Single swaps in a minibinder against a leotiomyceta EthD domain-containing protein

The target was an EthD domain-containing protein from leotiomyceta.

Target sequence: MPSQRVVVQVIYPTSSTSKFSMDYYLNHHIPLVKSRWGHQGLQSWTVTAGVKDTGYDVQATMVWKDMEAFTNAKDVDEVRADIKNFTDVTPYRWVGLLVDQEELGDSAN

Starting binder sequence: EDLEEKFYRQILKELEDFKAEQVLEWLDDGKIYIIAFFKNGSSLPFVVPIKDLPNLDKVIERFKEKVKKFQEKLKKKN

Computed backbone of the complex, before any changes:
């Protein structure tokens, strides 16, 4: 029986005082996240940049194998302490159940 | 130890038991804001000052009581 997967979204609103450091995020923060959580039930992530005038700079979307894996993950302090290195805003966190997912790009095979 | 993260993880566990379908969380001005969303489209906000987190069990119990009262109120609307 597959477990109930969860989606965790981390949303960085636009800062009036500093820019989001995408270079640090992709080249340092994401590798840290992967090294600490990749073996603890984190299954995938997507990083999106905000479209102009949407009110956010970056959104990261993670898929975890279940809620227990996400809530019991270790090394959270280290990952969260790294946030100051790429942004000065506190992100919003949105957690929900992954009810359905489909990828429609296989027709090119 | 990160009490804010410990609180957040405990809140998620409690909200799963209450059948929340989605949870929004953010921090502002020394407070943690939570909005829980339930199946019927209802939502419940909860706010806790970070300075209250050393007494985590009491904060969690207060949260649970607020959710219970909220769900009872929805039953009165028919």
């Amino acid at each position: 029986m597959p477990s109930q997967r969860v989606v965790v979204q981390v949303i960085y609103p636009t800062s009036s005082t500093s820019k989001f450091s995408m270079d640090y995020y992709l080249n340092h923060h994401i590798p840290l996240v992967k090294s600490r959580w990749g073996h603890q039930g984190l299954q995938s992530w997507t990083v999106t940049a905000g479209v102009k005038d949407t009110g956010y700079d970056v959104q990261a979307t993670m898929v975890w194998k279940d809620m227990e894996a996400f809530t019991n993950a270790k090394d959270v302090d280290e990952v969260r302490a790294d946030i100051k290195n790429f942004t000065d805003v506190t992100p919003y966190r949105w957690v929900g159940l992954l009810v359905d997912q489909e990828e429609l790009g296989d027709s090119a095979n | 130890e990160d009490l804010e993260e410990k609180f957040y993880r405990q809140i998620l566990k409690e909200l799963e038991d209450f059948k929340a379908e989605q949870v929004l969380e953010w921090l502002d001005d020394g407070k943690i804001y939570i909005i829980a969303f339930f199946k019927n489209g209802s939502s419940l906000p909860f706010v806790v000052p970070i300075k209250d987190l050393p007494n985590l069990d009491k904060v969690i119990e207060r949260f649970k009581e607020k959710v219970k009262k909220f769900q009872e109120k929805l039953k009165k609307k028919n």

Nothing was tested at the bench, so every structure and every effect on binding below is a model's prediction.

The first mutant changed the binder's Glu21 to Asp, and it was predicted to bind about as well as the starting design. Glu21, in the binder's first strand, had only grazed the target's Val95, Gly96 and Leu97. Asp21 formed a backbone-to-backbone hydrogen bond with Leu97, but that brought no clear gain, and the starting design remained the running best.

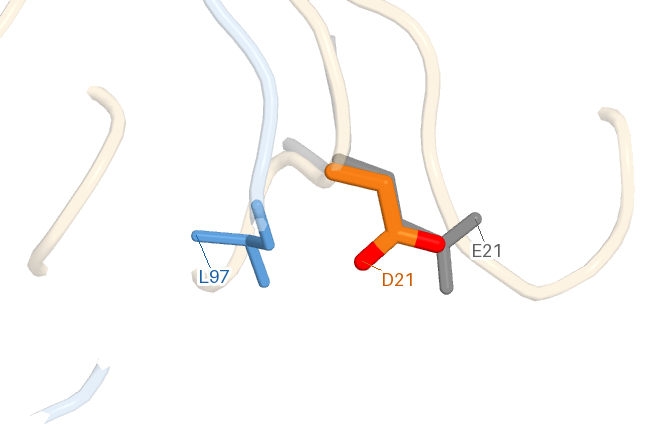
Glu21 to Asp beside the target's Leu97, with the old side chain in gray, the new one in orange and target residues in blue. These views use one predicted model apiece and draw its polar contacts as dashes; some don't hold up in repeat predictions, and the text doesn't count them.

Swapping Tyr8 to Glu in the binder's first helix was computed to be strongly unfavorable. The tyrosine had rested against the target's Phe70 and Arg93, and the mutant could not be placed reliably on the target. Glutamate might seem a natural partner for an arginine, but it probably could not replace a broad ring lying against both residues.

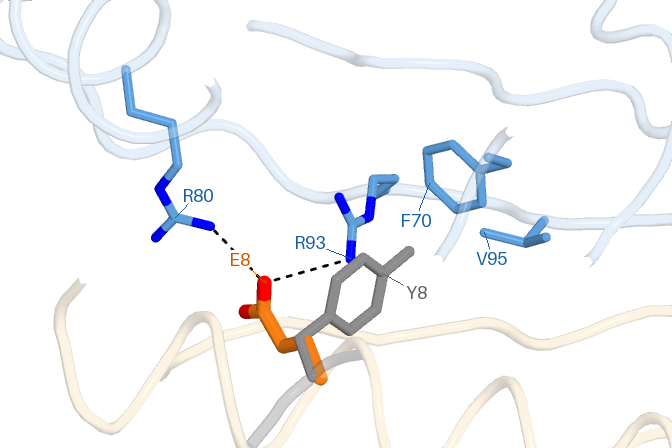
Tyr8 to Glu, with the target's Phe70, Arg80, Arg93 and Val95.

With Glu5 changed to Arg, the binder was predicted to bind much worse. Glu5, also in the first helix, had leaned on the target's Val76 and Arg80 and formed salt bridges with Arg80 and Arg93. No trustworthy complex emerged for the mutant. The likely cause was that the swap removed those salt bridges and brought a positive charge up to the target's arginines.

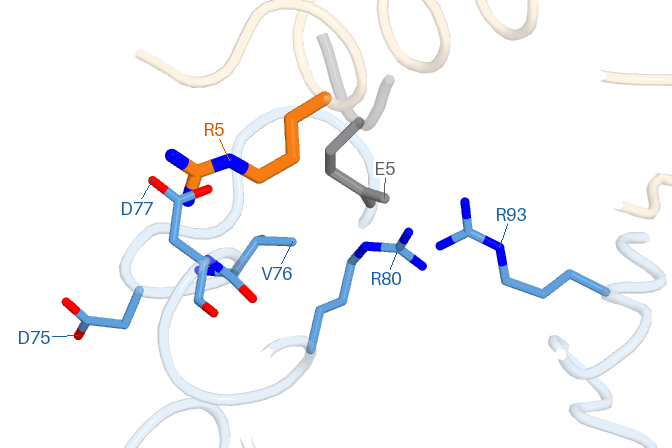
Glu5 to Arg, overlaid on the earlier pose, near the target's Val76, Asp77, Arg80 and Arg93.

Arg9 to Glu, one helical turn along the binder, was computed to be highly unfavorable. Arg9 had lain against the target's Thr71 and hydrogen-bonded to its backbone, whereas the mutant's position on the target was uncertain. Arginine can donate hydrogen bonds to backbone carbonyls, and a charged glutamate cannot, which may explain the loss.

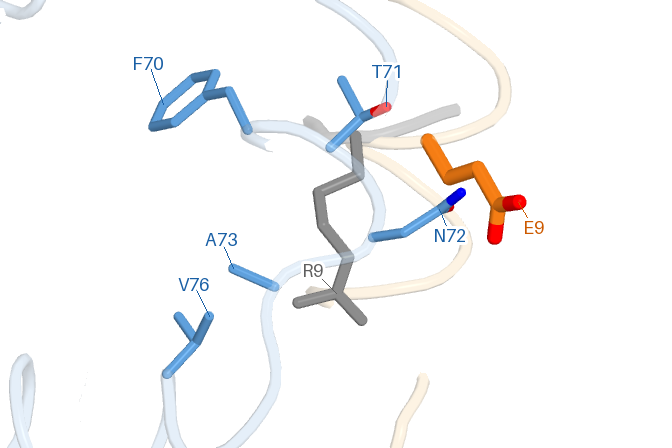
Arg9 to Glu, overlaid on the earlier pose, with the target's Phe70, Thr71, Asn72, Ala73 and Val76.

In the binder's first strand, Gln22 to Asp gave a mutant predicted to bind far worse. The glutamine had both touched the target's Trp94 and hydrogen-bonded to it. With no dependable pose for Asp22, the reason remained a guess, but a negative charge held close to the backbone may have been costly to shelter beside the indole ring.

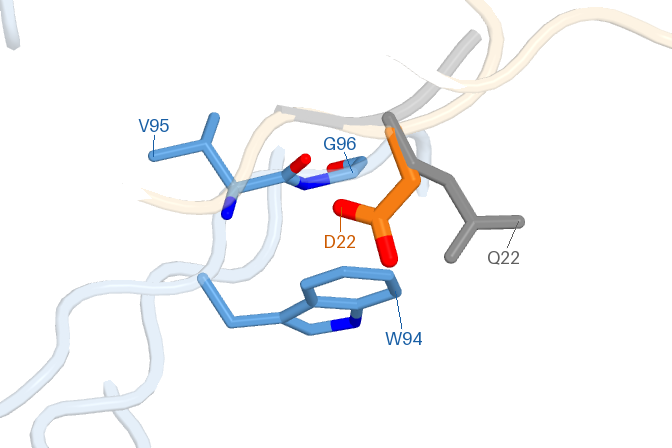
Gln22 to Asp, overlaid on the earlier pose, next to the target's Trp94, Val95 and Gly96.

Replacing the binder's Glu25 with Gly was computed to be very unfavorable. Glu25 had held the target's Arg93 through both a backbone-to-backbone hydrogen bond and a salt bridge, and the mutant found no convincing way to dock. Glycine has no side chain for the salt bridge, and its flexibility probably also loosened the strand that paired with the target.

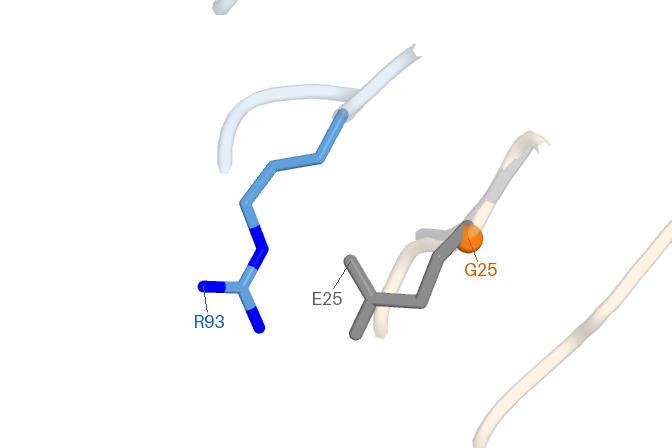
Glu25 to Gly, overlaid on the earlier pose, opposite the target's Arg93.

The next mutant took the binder's Tyr8 to Gln and was predicted to bind much worse than the starting design. No reliable arrangement replaced the tyrosine's contacts with the target's Phe70 and Arg93. Because glutamine is neutral, the result suggested that glutamate's charge had not been the whole problem at this position.

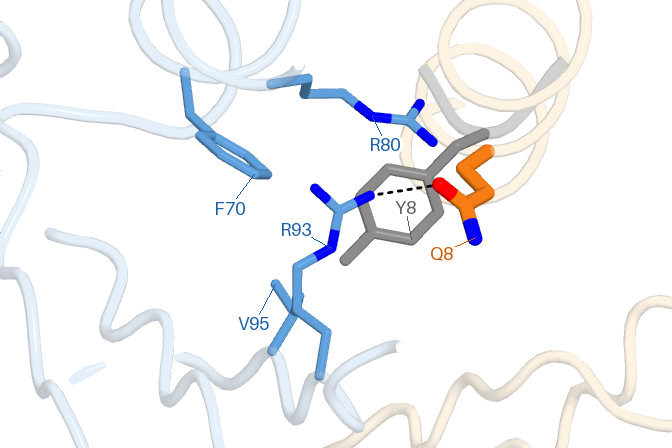
Tyr8 to Gln among the target's Phe70, Arg80, Arg93 and Val95.

Tyr8 to Met in the binder was computed to be strongly unfavorable too, and its complex was again uncertain. Methionine is hydrophobic and fairly long, so a greasy side chain alone was apparently not enough. The target's Phe70 and Arg93 seemed to prefer a flat, rigid aromatic group.

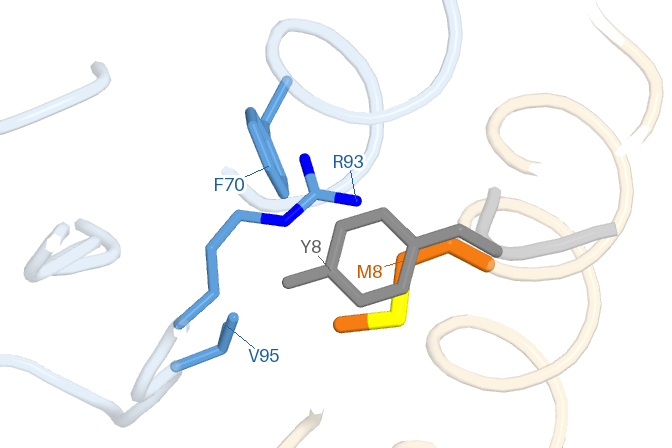
Tyr8 to Met, with the target's Phe70, Arg93 and Val95.

When Leu12 in the binder's first helix became Asp, the mutant was predicted to bind far worse. Leu12 had nestled among the target's Met67, Phe70, Thr71 and Val95, a largely nonpolar patch where a helix meets a strand. The mutant gave no credible pose. Aspartate presumably filled this space poorly and would have had to shed water with no positive partner to compensate.

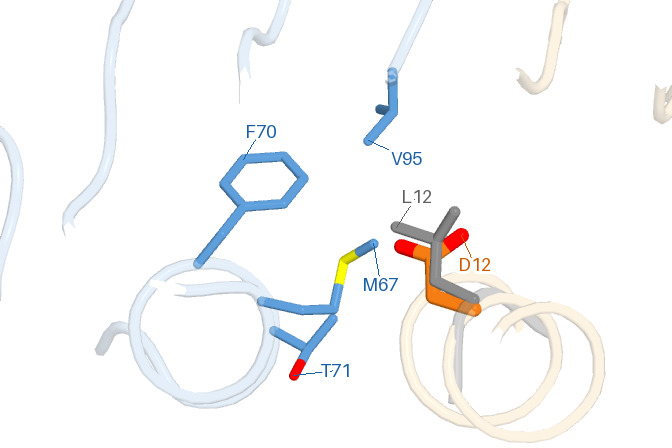
Leu12 to Asp, overlaid on the earlier pose, among the target's Met67, Phe70, Thr71 and Val95.

Shortening the binder's Glu25 to Asp was computed to be very unfavorable, even though the charge was preserved. The glutamate's backbone bond and salt bridge to the target's Arg93 gave way to a complex too uncertain to interpret. Aspartate has less reach and is generally less comfortable in a strand, and either could have mattered.

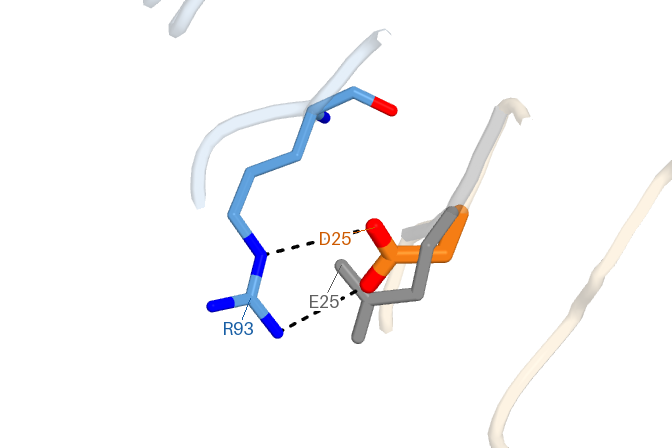
Glu25 to Asp beside the target's Arg93.

Changing the binder's Gln22 to Ser produced a mutant that was predicted to bind better. Ser22 still sat against the target's Trp94 but lacked the glutamine's hydrogen bond, and the binder's Phe37, in the second strand, lost its contact with Trp94 as well. Those losses did not explain the gain, though a small neutral side chain may have let the strands settle together more easily. This mutant became the running best, and Ser22 was carried forward.

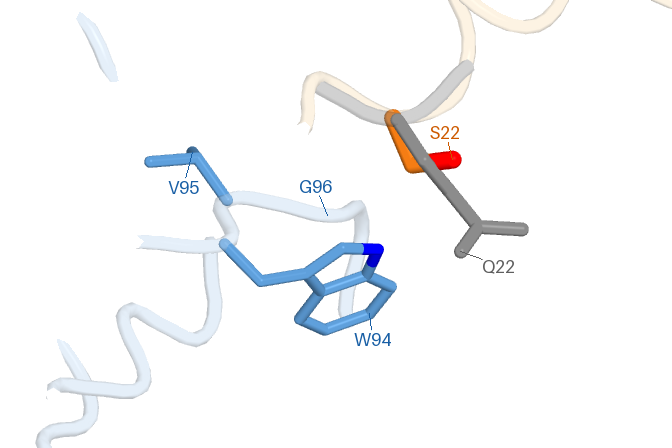
Gln22 to Ser, with the target's Trp94, Val95 and Gly96.

On that new background, Ser22 to Val was computed to be highly unfavorable. The serine had fitted against the target's Trp94, but the valine mutant could not be docked with any certainty. Valine normally suits strands, so its branching may have crowded this spot, or the site may have needed a neutral polar group, which glutamine and serine both offered.

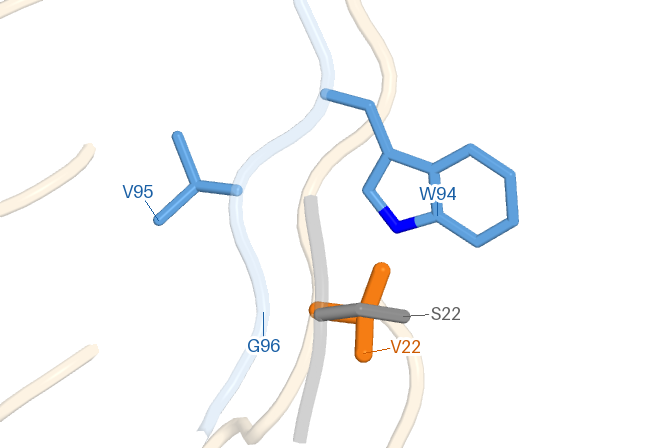
Ser22 to Val near the target's Trp94, Val95 and Gly96.

Next door in the binder, Val23 to Arg was predicted to bind much worse than the running best. Val23 had paired with the target's Val95 through a backbone hydrogen bond, and the mutant had no well-defined placement. Arginine could in principle make the same bond, so the trouble probably came from its bulk and charge near the target's Phe70 and Arg93.

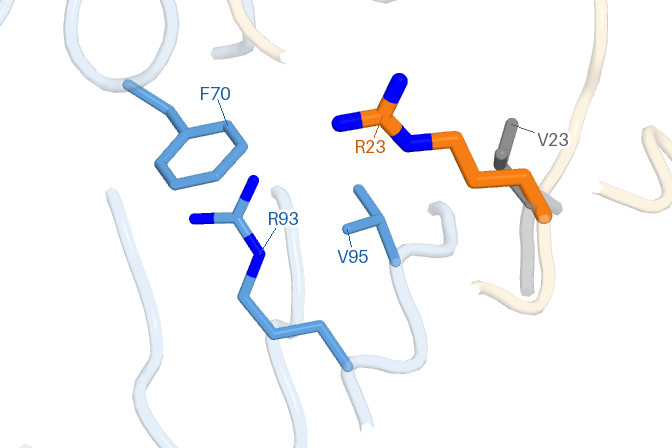
Val23 to Arg, with the target's Phe70, Arg93 and Val95.

The binder's Glu25 to Asp swap was then made alongside Ser22, and it was again computed to be strongly unfavorable. This time Asp25 kept both the backbone hydrogen bond and the salt bridge with the target's Arg93, and the binder's Phe37 regained contact with the target's Trp94. The contacts therefore did not account for the drop. Poorer geometry or strand preference remained possible, and an intact salt bridge was no guarantee of a good prediction.

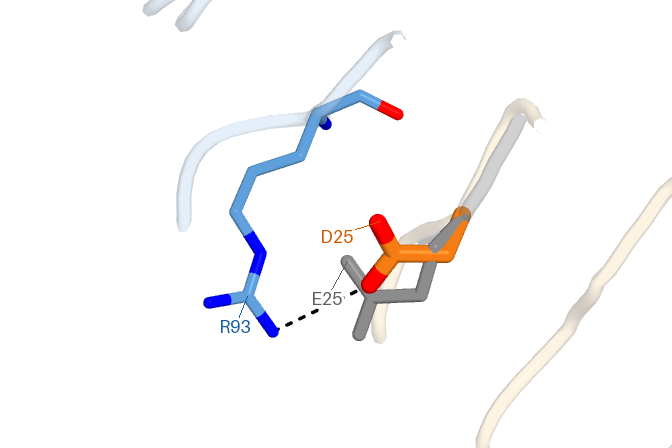
Glu25 to Asp in the Ser22 binder, opposite the target's Arg93.

A mutant with the binder's Glu5 swapped to Val was predicted to bind far worse. It yielded no reliable complex. Valine might have kept some contact with the target's Val76, but it could not form salt bridges with Arg80 and Arg93. Together with the arginine mutant, this suggested that the acid itself was valuable, although valine's weaker taste for helices could have contributed.

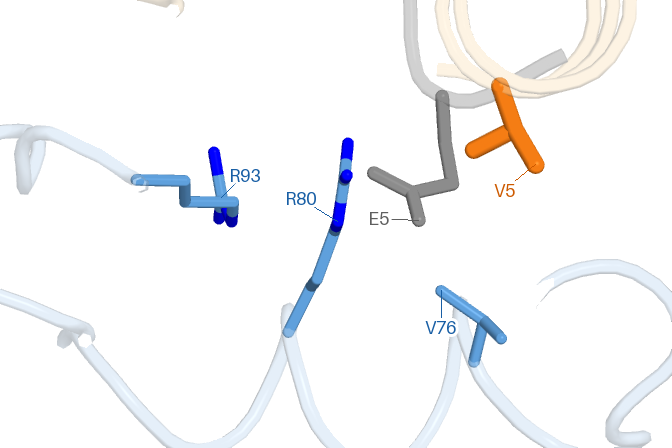
Glu5 to Val, with the target's Val76, Arg80 and Arg93.

Enlarging the binder's Leu12 to Phe was computed to be very unfavorable. Leucine's fit among the target's Met67, Phe70, Thr71 and Val95 was replaced by a doubtful pose. Phenylalanine is also hydrophobic, so the patch appeared to select for size and shape, and a rigid ring may have propped the helix away from the target.

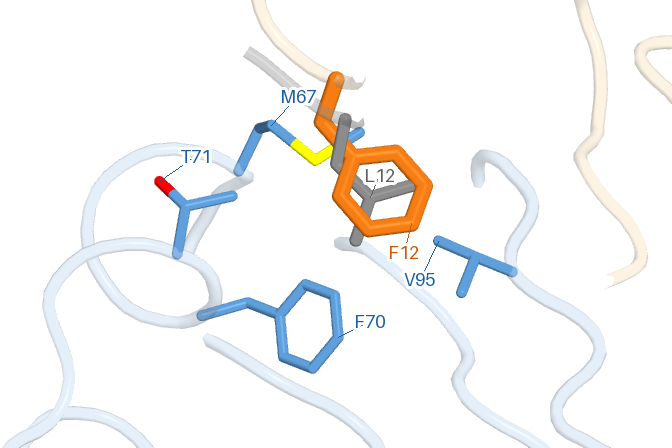
Leu12 to Phe among the target's Met67, Phe70, Thr71 and Val95.

At the binder's N-terminus, Glu1 to Met was predicted to bind better than the running best. Glu1 had made no lasting contact, whereas Met1 lay against the target's Val76 and used its backbone to hydrogen-bond to Asp77. The binder's Arg9 also shifted, trading its hydrogen bond to the target's Thr71 backbone for one to the Phe70 backbone and gaining contact with Phe70 and Val76. Covering Val76 and removing a negative charge near Asp77 could both have helped. The mutant, carrying Met1 and Ser22, became the running best.

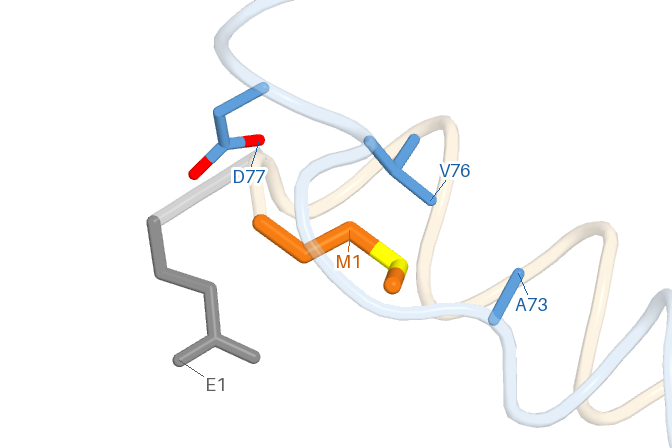
Glu1 to Met, with the old binder overlaid on the new pose, near the target's Ala73, Val76 and Asp77.

Repeating Tyr8 to Met in this binder was computed to be highly unfavorable. Where tyrosine had pressed against the target's Phe70 and Arg93, Met8 only brushed Arg93 and Val95. The binder's Met1 came off the target's Val76, and its Arg9 stopped resting against Phe70 and Val76 while gaining hydrogen bonds to the backbones of Thr71 and Ala73. The ring thus seemed to help seat the neighboring part of the helix.

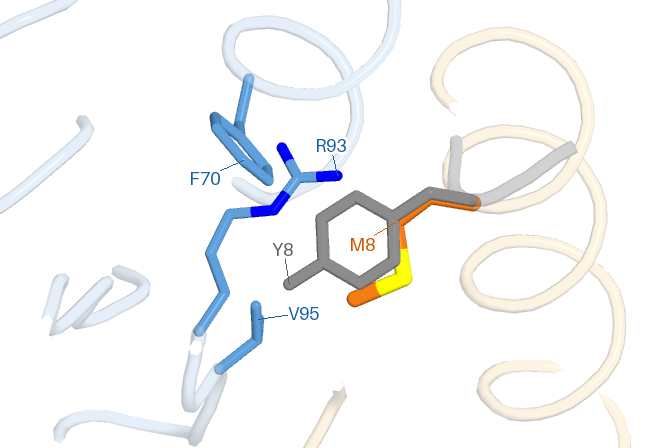
Tyr8 to Met in the binder carrying Met1 and Ser22, with the target's Phe70, Arg93 and Val95.

With Tyr8 changed to Phe, the binder was predicted to bind about the same as the running best. Phe8 stayed against the target's Arg93 and exchanged the Phe70 contact for one with Val95. The hydroxyl appeared dispensable, and the common feature of the tolerated residues was an aromatic ring beside Arg93. The running best kept its tyrosine.

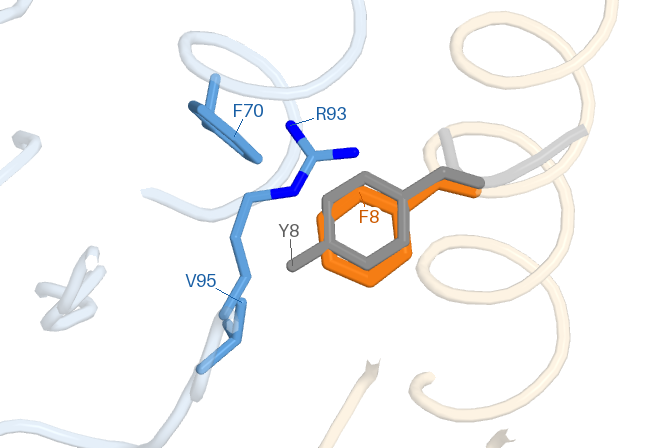
Tyr8 to Phe, with the target's Phe70, Arg93 and Val95.

The best design overall carried two swaps, Gln22 to Ser and Glu1 to Met. It was predicted to bind far better than the starting design, and its interface was modelled with confidence.

Final binder sequence: MDLEEKFYRQILKELEDFKAESVLEWLDDGKIYIIAFFKNGSSLPFVVPIKDLPNLDKVIERFKEKVKKFQEKLKKKN

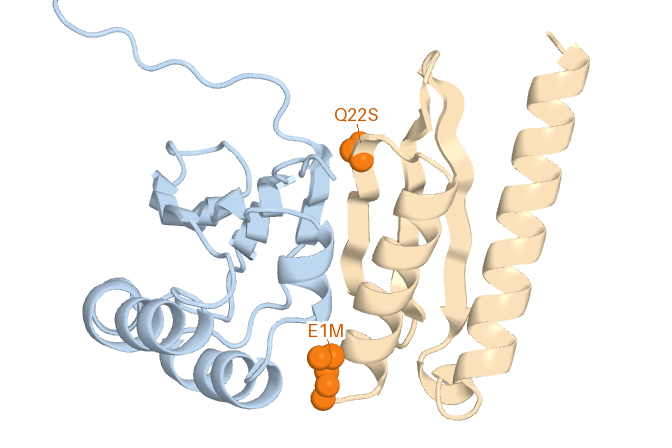
The whole final complex, with the target in pale blue, the binder in pale orange and the side chains that differ from the start as orange spheres.

Taken together, the predictions favored a binder that laid a helix across the target's Met67 to Arg80 surface and paired a strand with its Arg93 to Val95 stretch. On the binder's helix, they favored glutamate at position 5 for the target's Arg80 and Arg93, an aromatic ring at 8 against Arg93, arginine at 9 for the backbone around Phe70 and Thr71, and leucine at 12 in the patch formed by Met67, Phe70, Thr71 and Val95. Just ahead of the helix, methionine at position 1 was preferred to glutamate beside the target's Val76 and Asp77.

On the binder's strand, the predictions favored a small, neutral, polar serine at 22 against the target's Trp94, valine at 23 paired with Val95, and a full-length glutamate at 25 for Arg93. Position 21 accepted either acid. The binder's Lys13, Glu16, Leu24, Trp26 and Leu27 also touched the target, but they were never varied, so their preferences remained unknown.

The swaps to avoid, by these predictions, were those that removed the acid at binder position 5, the ring at 8 or the glutamate at 25, put an acid at 9, 12 or 22, or introduced phenylalanine at 12, valine at 22 or arginine at 23. Even at positions 12 and 25, where a substitute kept the hydrophobic character or the charge, the predictions favored the original length and shape.